# Reading a minibinder interface with a PC4 domain protein

The target is a transcriptional coactivator p15 (PC4) C-terminal domain-containing protein from unclassified Elusimicrobiota, possibly just one domain of it.

Target sequence: MRKRIGDPLTIFMNATPVAKIAKTRLEEIRVSVLRNNKVDVRTYFHYPQEPEPKPTKKGLMLSFKYIPQILAAFGKLLKDEKYEFNLLLNETEKEQLKTYTGDYKGARLVHIRSFYRKEGVFQPGKGIAFPRGLLVPVIDALKRAEELKD

Starting design: QDLLDDLRYFKEYFDYYDREESRYEREYNPYEYAIYAMYDREGYSYSFYKEVFANFYGLSDDEFRDLWRRLQ

The 72-residue binder has four helices. Helix 1 runs from the target's R4 and P8 past K57 to F45 and Y47. Helix 2 lies by the target's K23, Y104 and R113, and the following loop reaches K118. Helix 3 meets target K57, R42, M61 and I11, while helix 4 has little contact.

All structures and rankings here come from computation, with no measurement of binding. Each variant is compared with the working design, the best so far, and every substitution is in the binder.

## Helices 1 and 3 and their neighbors

Problem: What does F56Y do in helix 3?

Solution: It ranks worse. The tyrosine keeps phenylalanine's contact with target I11 and adds I5, while neighboring binder N55 loses its hydrogen bond to target K38. The hydroxyl may fit this nonpolar spot awkwardly, though the contacts give no clear cause.

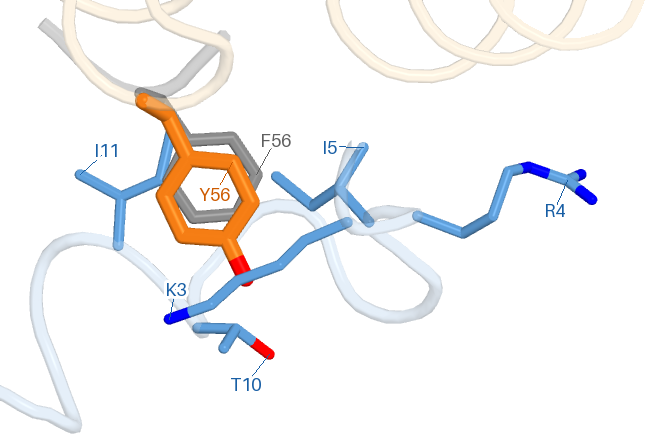
F56Y near target I5 and I11, with the old side chain gray, the new one orange and target residues blue. Each close-up shows one of several predicted models, with close polar atoms joined by dashes; the text goes by what most predictions agree on, which may be fewer bonds.

Problem: How does D5L+F14Y in helix 1 fare?

Solution: The variant ranks far worse. Binder position 5 loses a faint contact with target R4. At 14, tyrosine stays against target K57, trades P8 for L9 and hydrogen-bonds to the P55 backbone. Binder D6 also loses its salt bridge to target R4. Either substitution could be responsible.

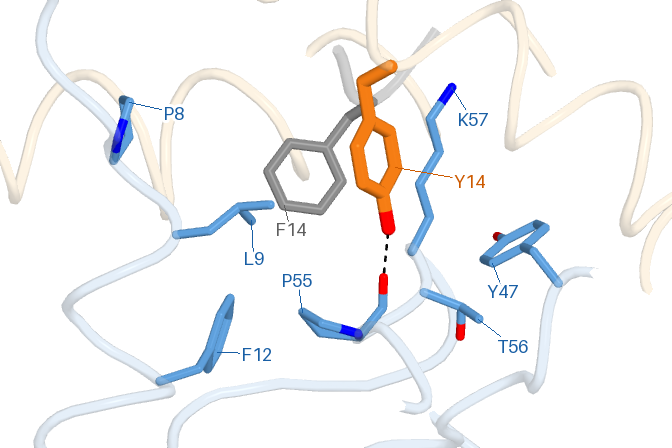
F14Y with target P8, L9, P55 and K57.

Problem: What follows from F10W+E32I, in helices 1 and 2?

Solution: The pair ranks far worse, and its placement on the target is uncertain. Binder F10 originally rests against target P8 and I11, and binder E32 forms salt bridges with target K23 and R113. Tryptophan may crowd the first site, and isoleucine cannot pair with charges at the second.

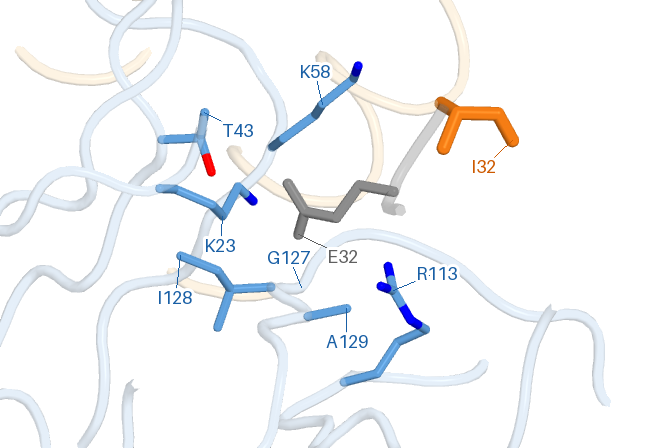
E32I laid onto the earlier design's pose, near target K23, R113 and A129.

Problem: How does D6E+E20I compare in helix 1?

Solution: It ranks worse. Binder D6 pairs with target R4 and hydrogen-bonds to the G6 backbone, whereas the longer glutamate only leans on target I5. Position 20 touches target Y47 either way. Keeping a charge does not guarantee keeping a salt bridge, although neither substitution is isolated here.

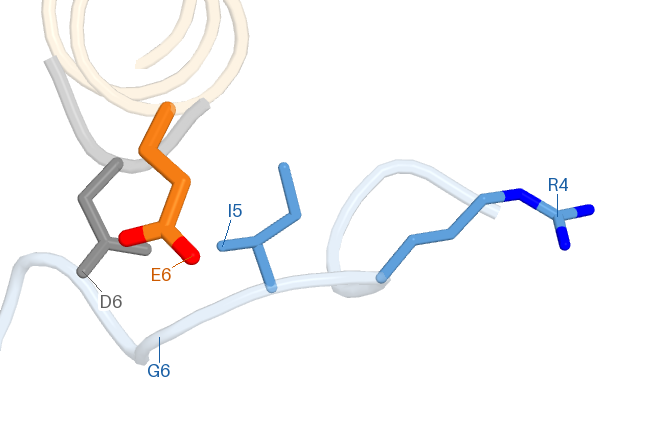
D6E beside target R4, I5 and G6.

Problem: What happens with Y28K+Y57H, in helices 1 and 3?

Solution: This variant ranks far worse. Binder Y28 lies against target E27 and F45, but lysine gives that up and sits near target R25, another positive charge. Histidine at 57 loses tyrosine's contact with target I5. Lost packing and repulsion may both contribute.

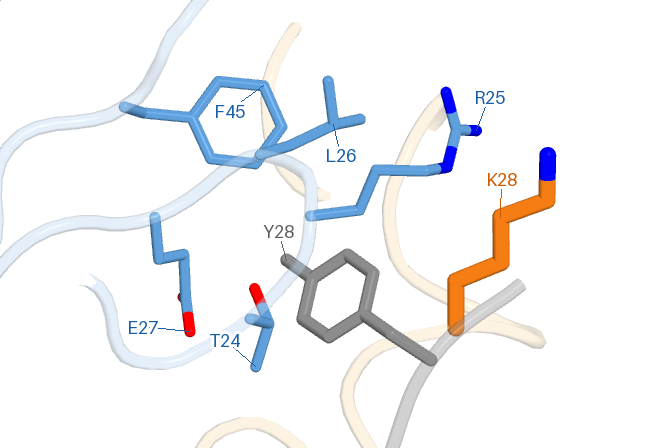
Y28K with target R25, E27 and F45.

Problem: Where does E21A+V52P, in helices 1 and 3, rank?

Solution: It ranks far worse. Alanine at 21 still touches target F45 and Y47 and removes a like-charge encounter with target E27, but it forfeits the salt bridge to target K58. Position 52 only grazes the target before and after. Proline lacks a backbone amide hydrogen, so it may also disturb helix 3.

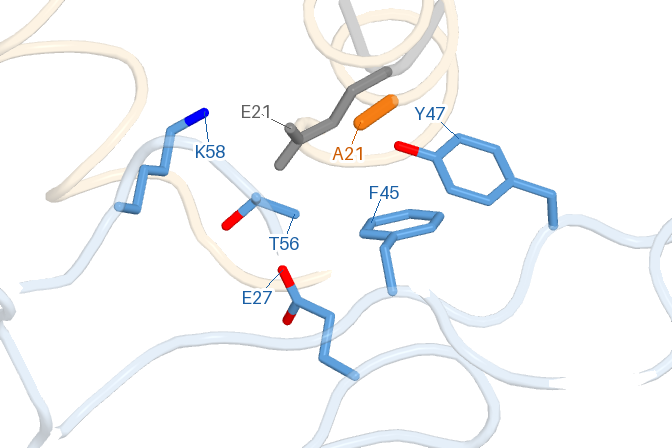
E21A among target E27, F45, Y47 and K58.

Problem: What is the effect of F10A+E51D, in the same two helices?

Solution: The variant ranks far worse, with no reliable bound arrangement. Alanine removes the ring that meets target P8 and I11. Binder E51 pairs with target R42, hydrogen-bonds to the M61 backbone and touches L60 and K126, a network the shorter aspartate may struggle to reach. Their separate effects are unknown.

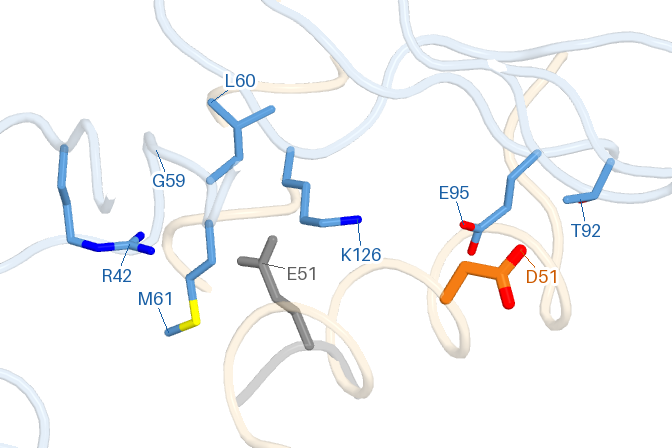
E51D laid onto the earlier design's pose, near target R42, M61 and K126.

## Helix 2, the following loop and helix 1

Problem: How does E27R+E32K, in helices 1 and 2, fare?

Solution: It ranks worse. Binder position 27 has no stable contact in either form. Lysine at 32 loses glutamate's salt bridges to target K23 and R113 and its hydrogen bond to the A129 backbone. A positive charge plausibly suits this basic patch poorly, though both reversals could matter.

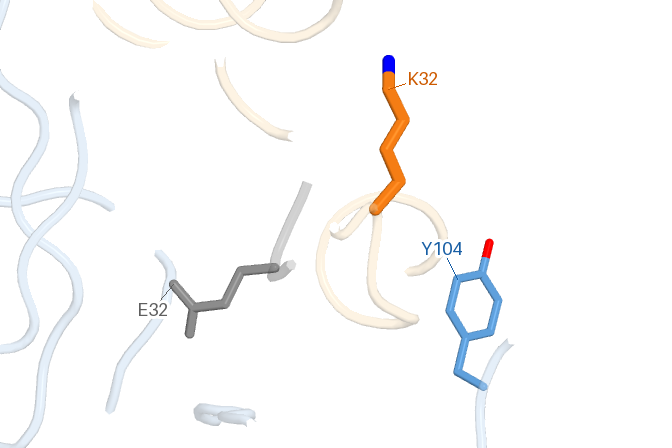
E32K with the old binder laid onto the new pose, showing target Y104.

Problem: What does Y9D+I35L do, in helices 1 and 2?

Solution: It ranks better and becomes the working design. Tyrosine at 9 lies against target R4 and P8, whereas aspartate forms salt bridges with target R2 and R4, complementing that basic end of the chain. Position 35 shifts its light contact from target R113 to Y104 and A129. Binder Y39 also gains contact with target R113, and binder D40 a hydrogen bond to target Y116. The credit cannot be divided between the substitutions.

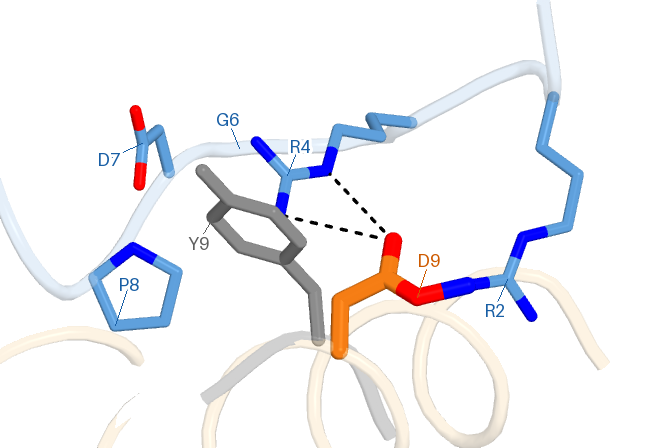
Y9D near target R2, R4 and P8.

Problem: How does Y33W+D40Q, in helix 2 and the loop, compare?

Solution: The pair ranks far worse, and its position on the target cannot be trusted. Binder D40 bonds to target Y116 and K118, and neutral glutamine cannot preserve the salt bridge to the lysine. Binder Y33 has no persistent target contact, so any cost of the larger tryptophan might lie within the binder.

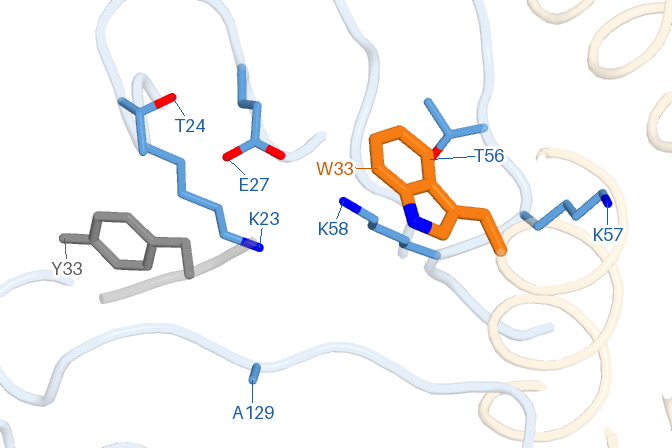
Y33W laid onto the earlier design's pose, with target K23, E27 and K58.

Problem: What comes of E27Y+D40E, in helix 1 and the loop?

Solution: This variant ranks far worse. In the working design, binder E27 now pairs with target R25, which tyrosine only brushes. Glutamate at 40 keeps the salt bridge to target K118 but loses the hydrogen bond to Y116. The lost charge and the altered reach are both plausible costs.

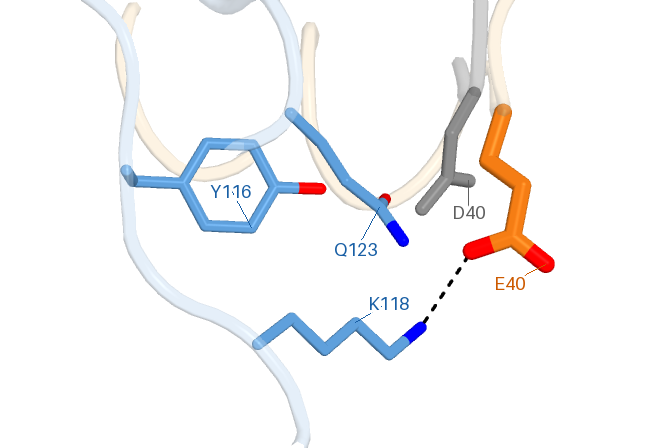
D40E beside target Y116 and K118.

Problem: What does Y31R do in helix 2?

Solution: It ranks better and joins Y9D+I35L in the working design. Tyrosine simply rests against target Y104. Arginine forms hydrogen bonds involving the backbones of target Y104 and K105, and lies along K105. Those bonds probably outweigh placing a positive charge beside a lysine, and the loss of binder Y28's contacts with target E27 and F45.

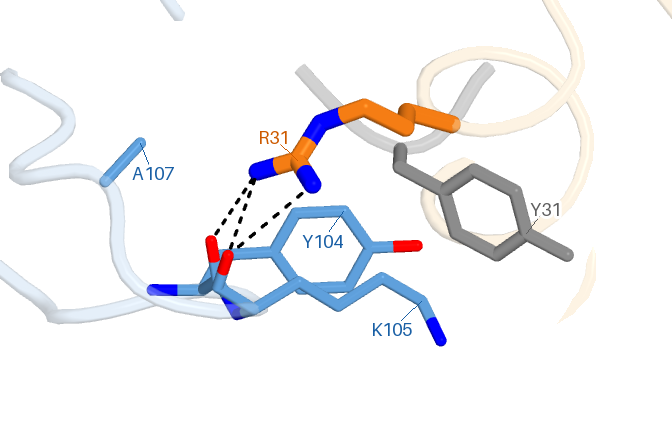
Y31R with target Y104, K105 and A107.

## Around the target's I11, K57 and Y104

Problem: How does E20I+F56S, in helices 1 and 3, fare?

Solution: It ranks worse. Position 20 again keeps its contact with target Y47. Binder F56 now spreads across target G6, D7, P8 and I11, whereas serine only skims I5 and I11. Its small size may cost packing, but E20I could also contribute.

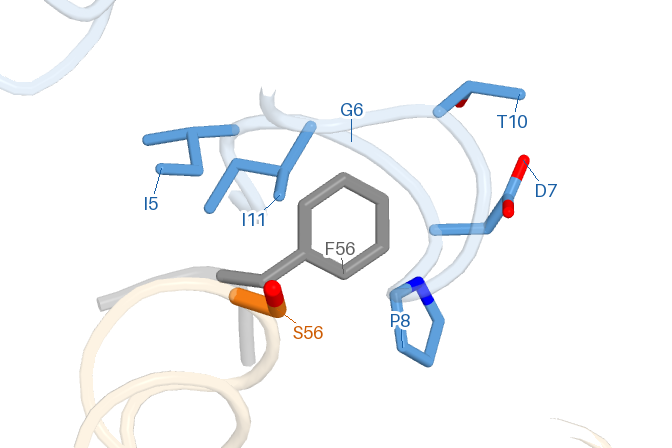
F56S near target G6, D7, P8 and I11.

Problem: What about F56Q alone?

Solution: It ranks about the same, and the working design keeps F56. Glutamine retains contact with target I11 while losing G6, D7 and P8. An aromatic ring therefore seems optional here. Tyrosine also touches I11 yet ranks worse in an earlier background, so that contact alone does not explain the results.

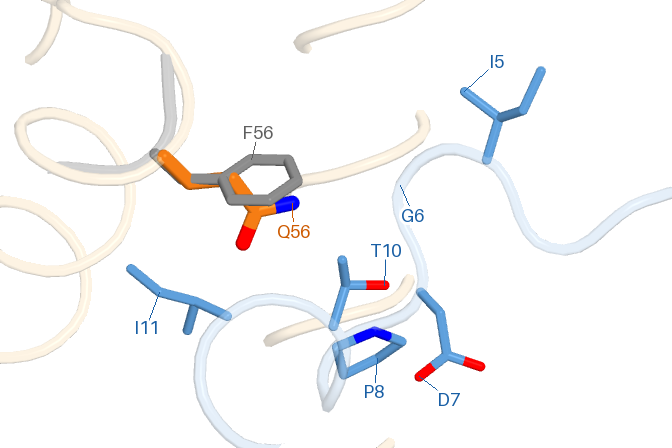
F56Q with target P8 and I11.

Problem: Where does F14I+R65Y, in helices 1 and 4, rank?

Solution: The pair ranks worse. Binder F14 nestles against target L9, T56 and K57, while isoleucine makes only glancing contact with L9 and K57. Tyrosine at 65 removes a like-charge approach to target K94 but gains no lasting contact. Poorer packing at 14 is the likelier cause.

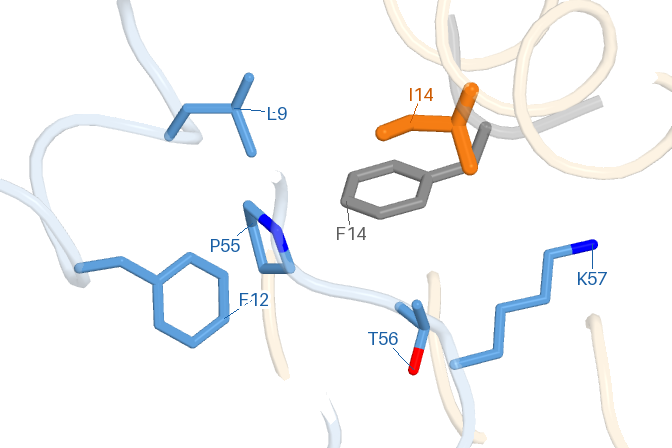
F14I near target L9, T56 and K57.

Problem: What does Y44E do in helix 3?

Solution: It ranks worse. Tyrosine lies along target K57 and hydrogen-bonds to its backbone. Glutamate keeps the contacts with target G125 and K126, but loses K57 and forms no salt bridge. Even among lysines, the ring's shape and hydroxyl appear more useful than a negative charge.

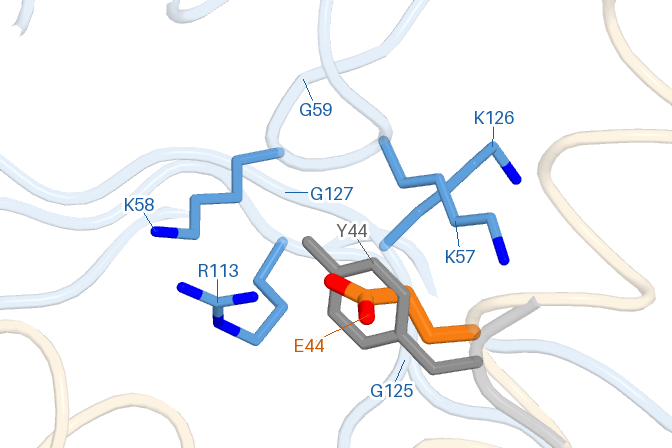
Y44E with target K57, G125 and K126.

Problem: How does F14M in helix 1 compare?

Solution: This variant ranks worse. Like isoleucine, methionine loses target T56 and only grazes L9 and K57. This single substitution suggests that hydrophobicity is not enough. Together with the paired variants carrying isoleucine or tyrosine, it points to a site that suits phenylalanine's flat, nonpolar ring.

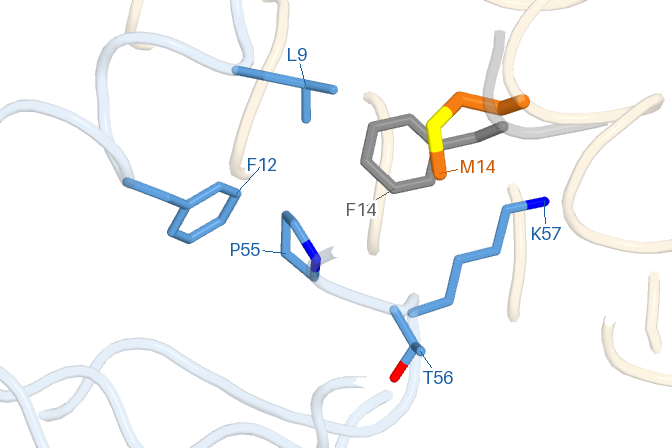
F14M among target L9, T56 and K57.

Problem: What is the effect of L35T in helix 2?

Solution: It ranks far worse. Binder L35 now sits against target Y104 and makes a backbone hydrogen bond to it, while threonine hardly reaches it. Binder R31 also loses bonds to target Y104 and K105. Leucine probably helps seat this stretch of helix, a role the smaller, polar threonine fills poorly.

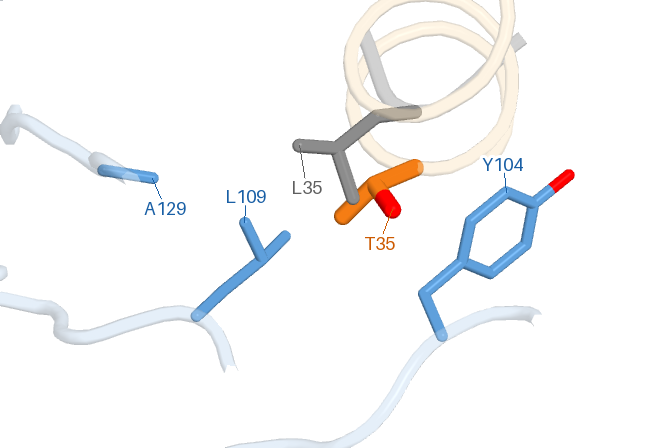
L35T with target Y104, L109 and A129.

## What the target wants

The best design carries Y9D+Y31R+I35L. It ranks far better than the start, and its interface is predicted with confidence.

Final design: QDLLDDLRDFKEYFDYYDREESRYEREYNPREYALYAMYDREGYSYSFYKEVFANFYGLSDDEFRDLWRRLQ

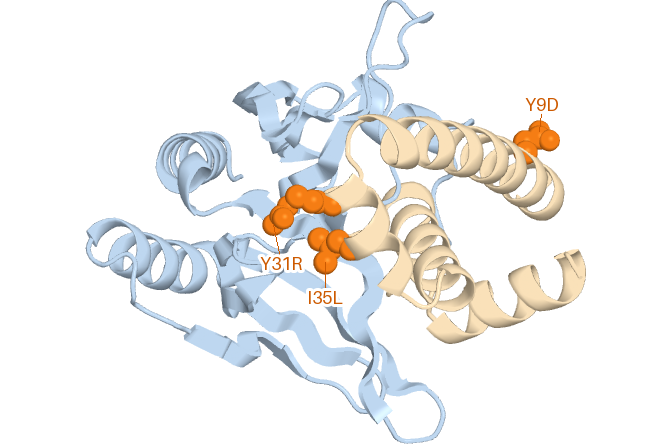
The final complex, with the target pale blue, the binder pale orange and side chains that differ from the start as orange spheres.

The clearest evidence comes from single substitutions. The predictions favor binder R31 for backbone hydrogen bonds at target Y104 and K105, with nonpolar L35 against Y104. They also favor binder F14 between target L9, T56 and K57, and binder Y44 along target K57. Binder position 56, by target I11, accepts phenylalanine or glutamine.

Paired substitutions more tentatively support keeping binder F10 by target P8 and L9, and well-placed acids opposite the target's basic residues: binder E21 at K58, E32 at K23 and K58, D40 at K118, and E51 at R42. Binder D9 belongs to the best design, but its salt bridges do not persist in the final model, so its role is uncertain.

The predictions argue against threonine at binder position 35, methionine at 14, glutamate at 44 and tyrosine at 56. With less certainty, they discourage proline in helix 3, lysine at 28 or 32, and changing the length of acids that already reach a partner. On this lysine- and arginine-rich surface, they favor side chains whose shape and reach fit the local site as well as their charge does.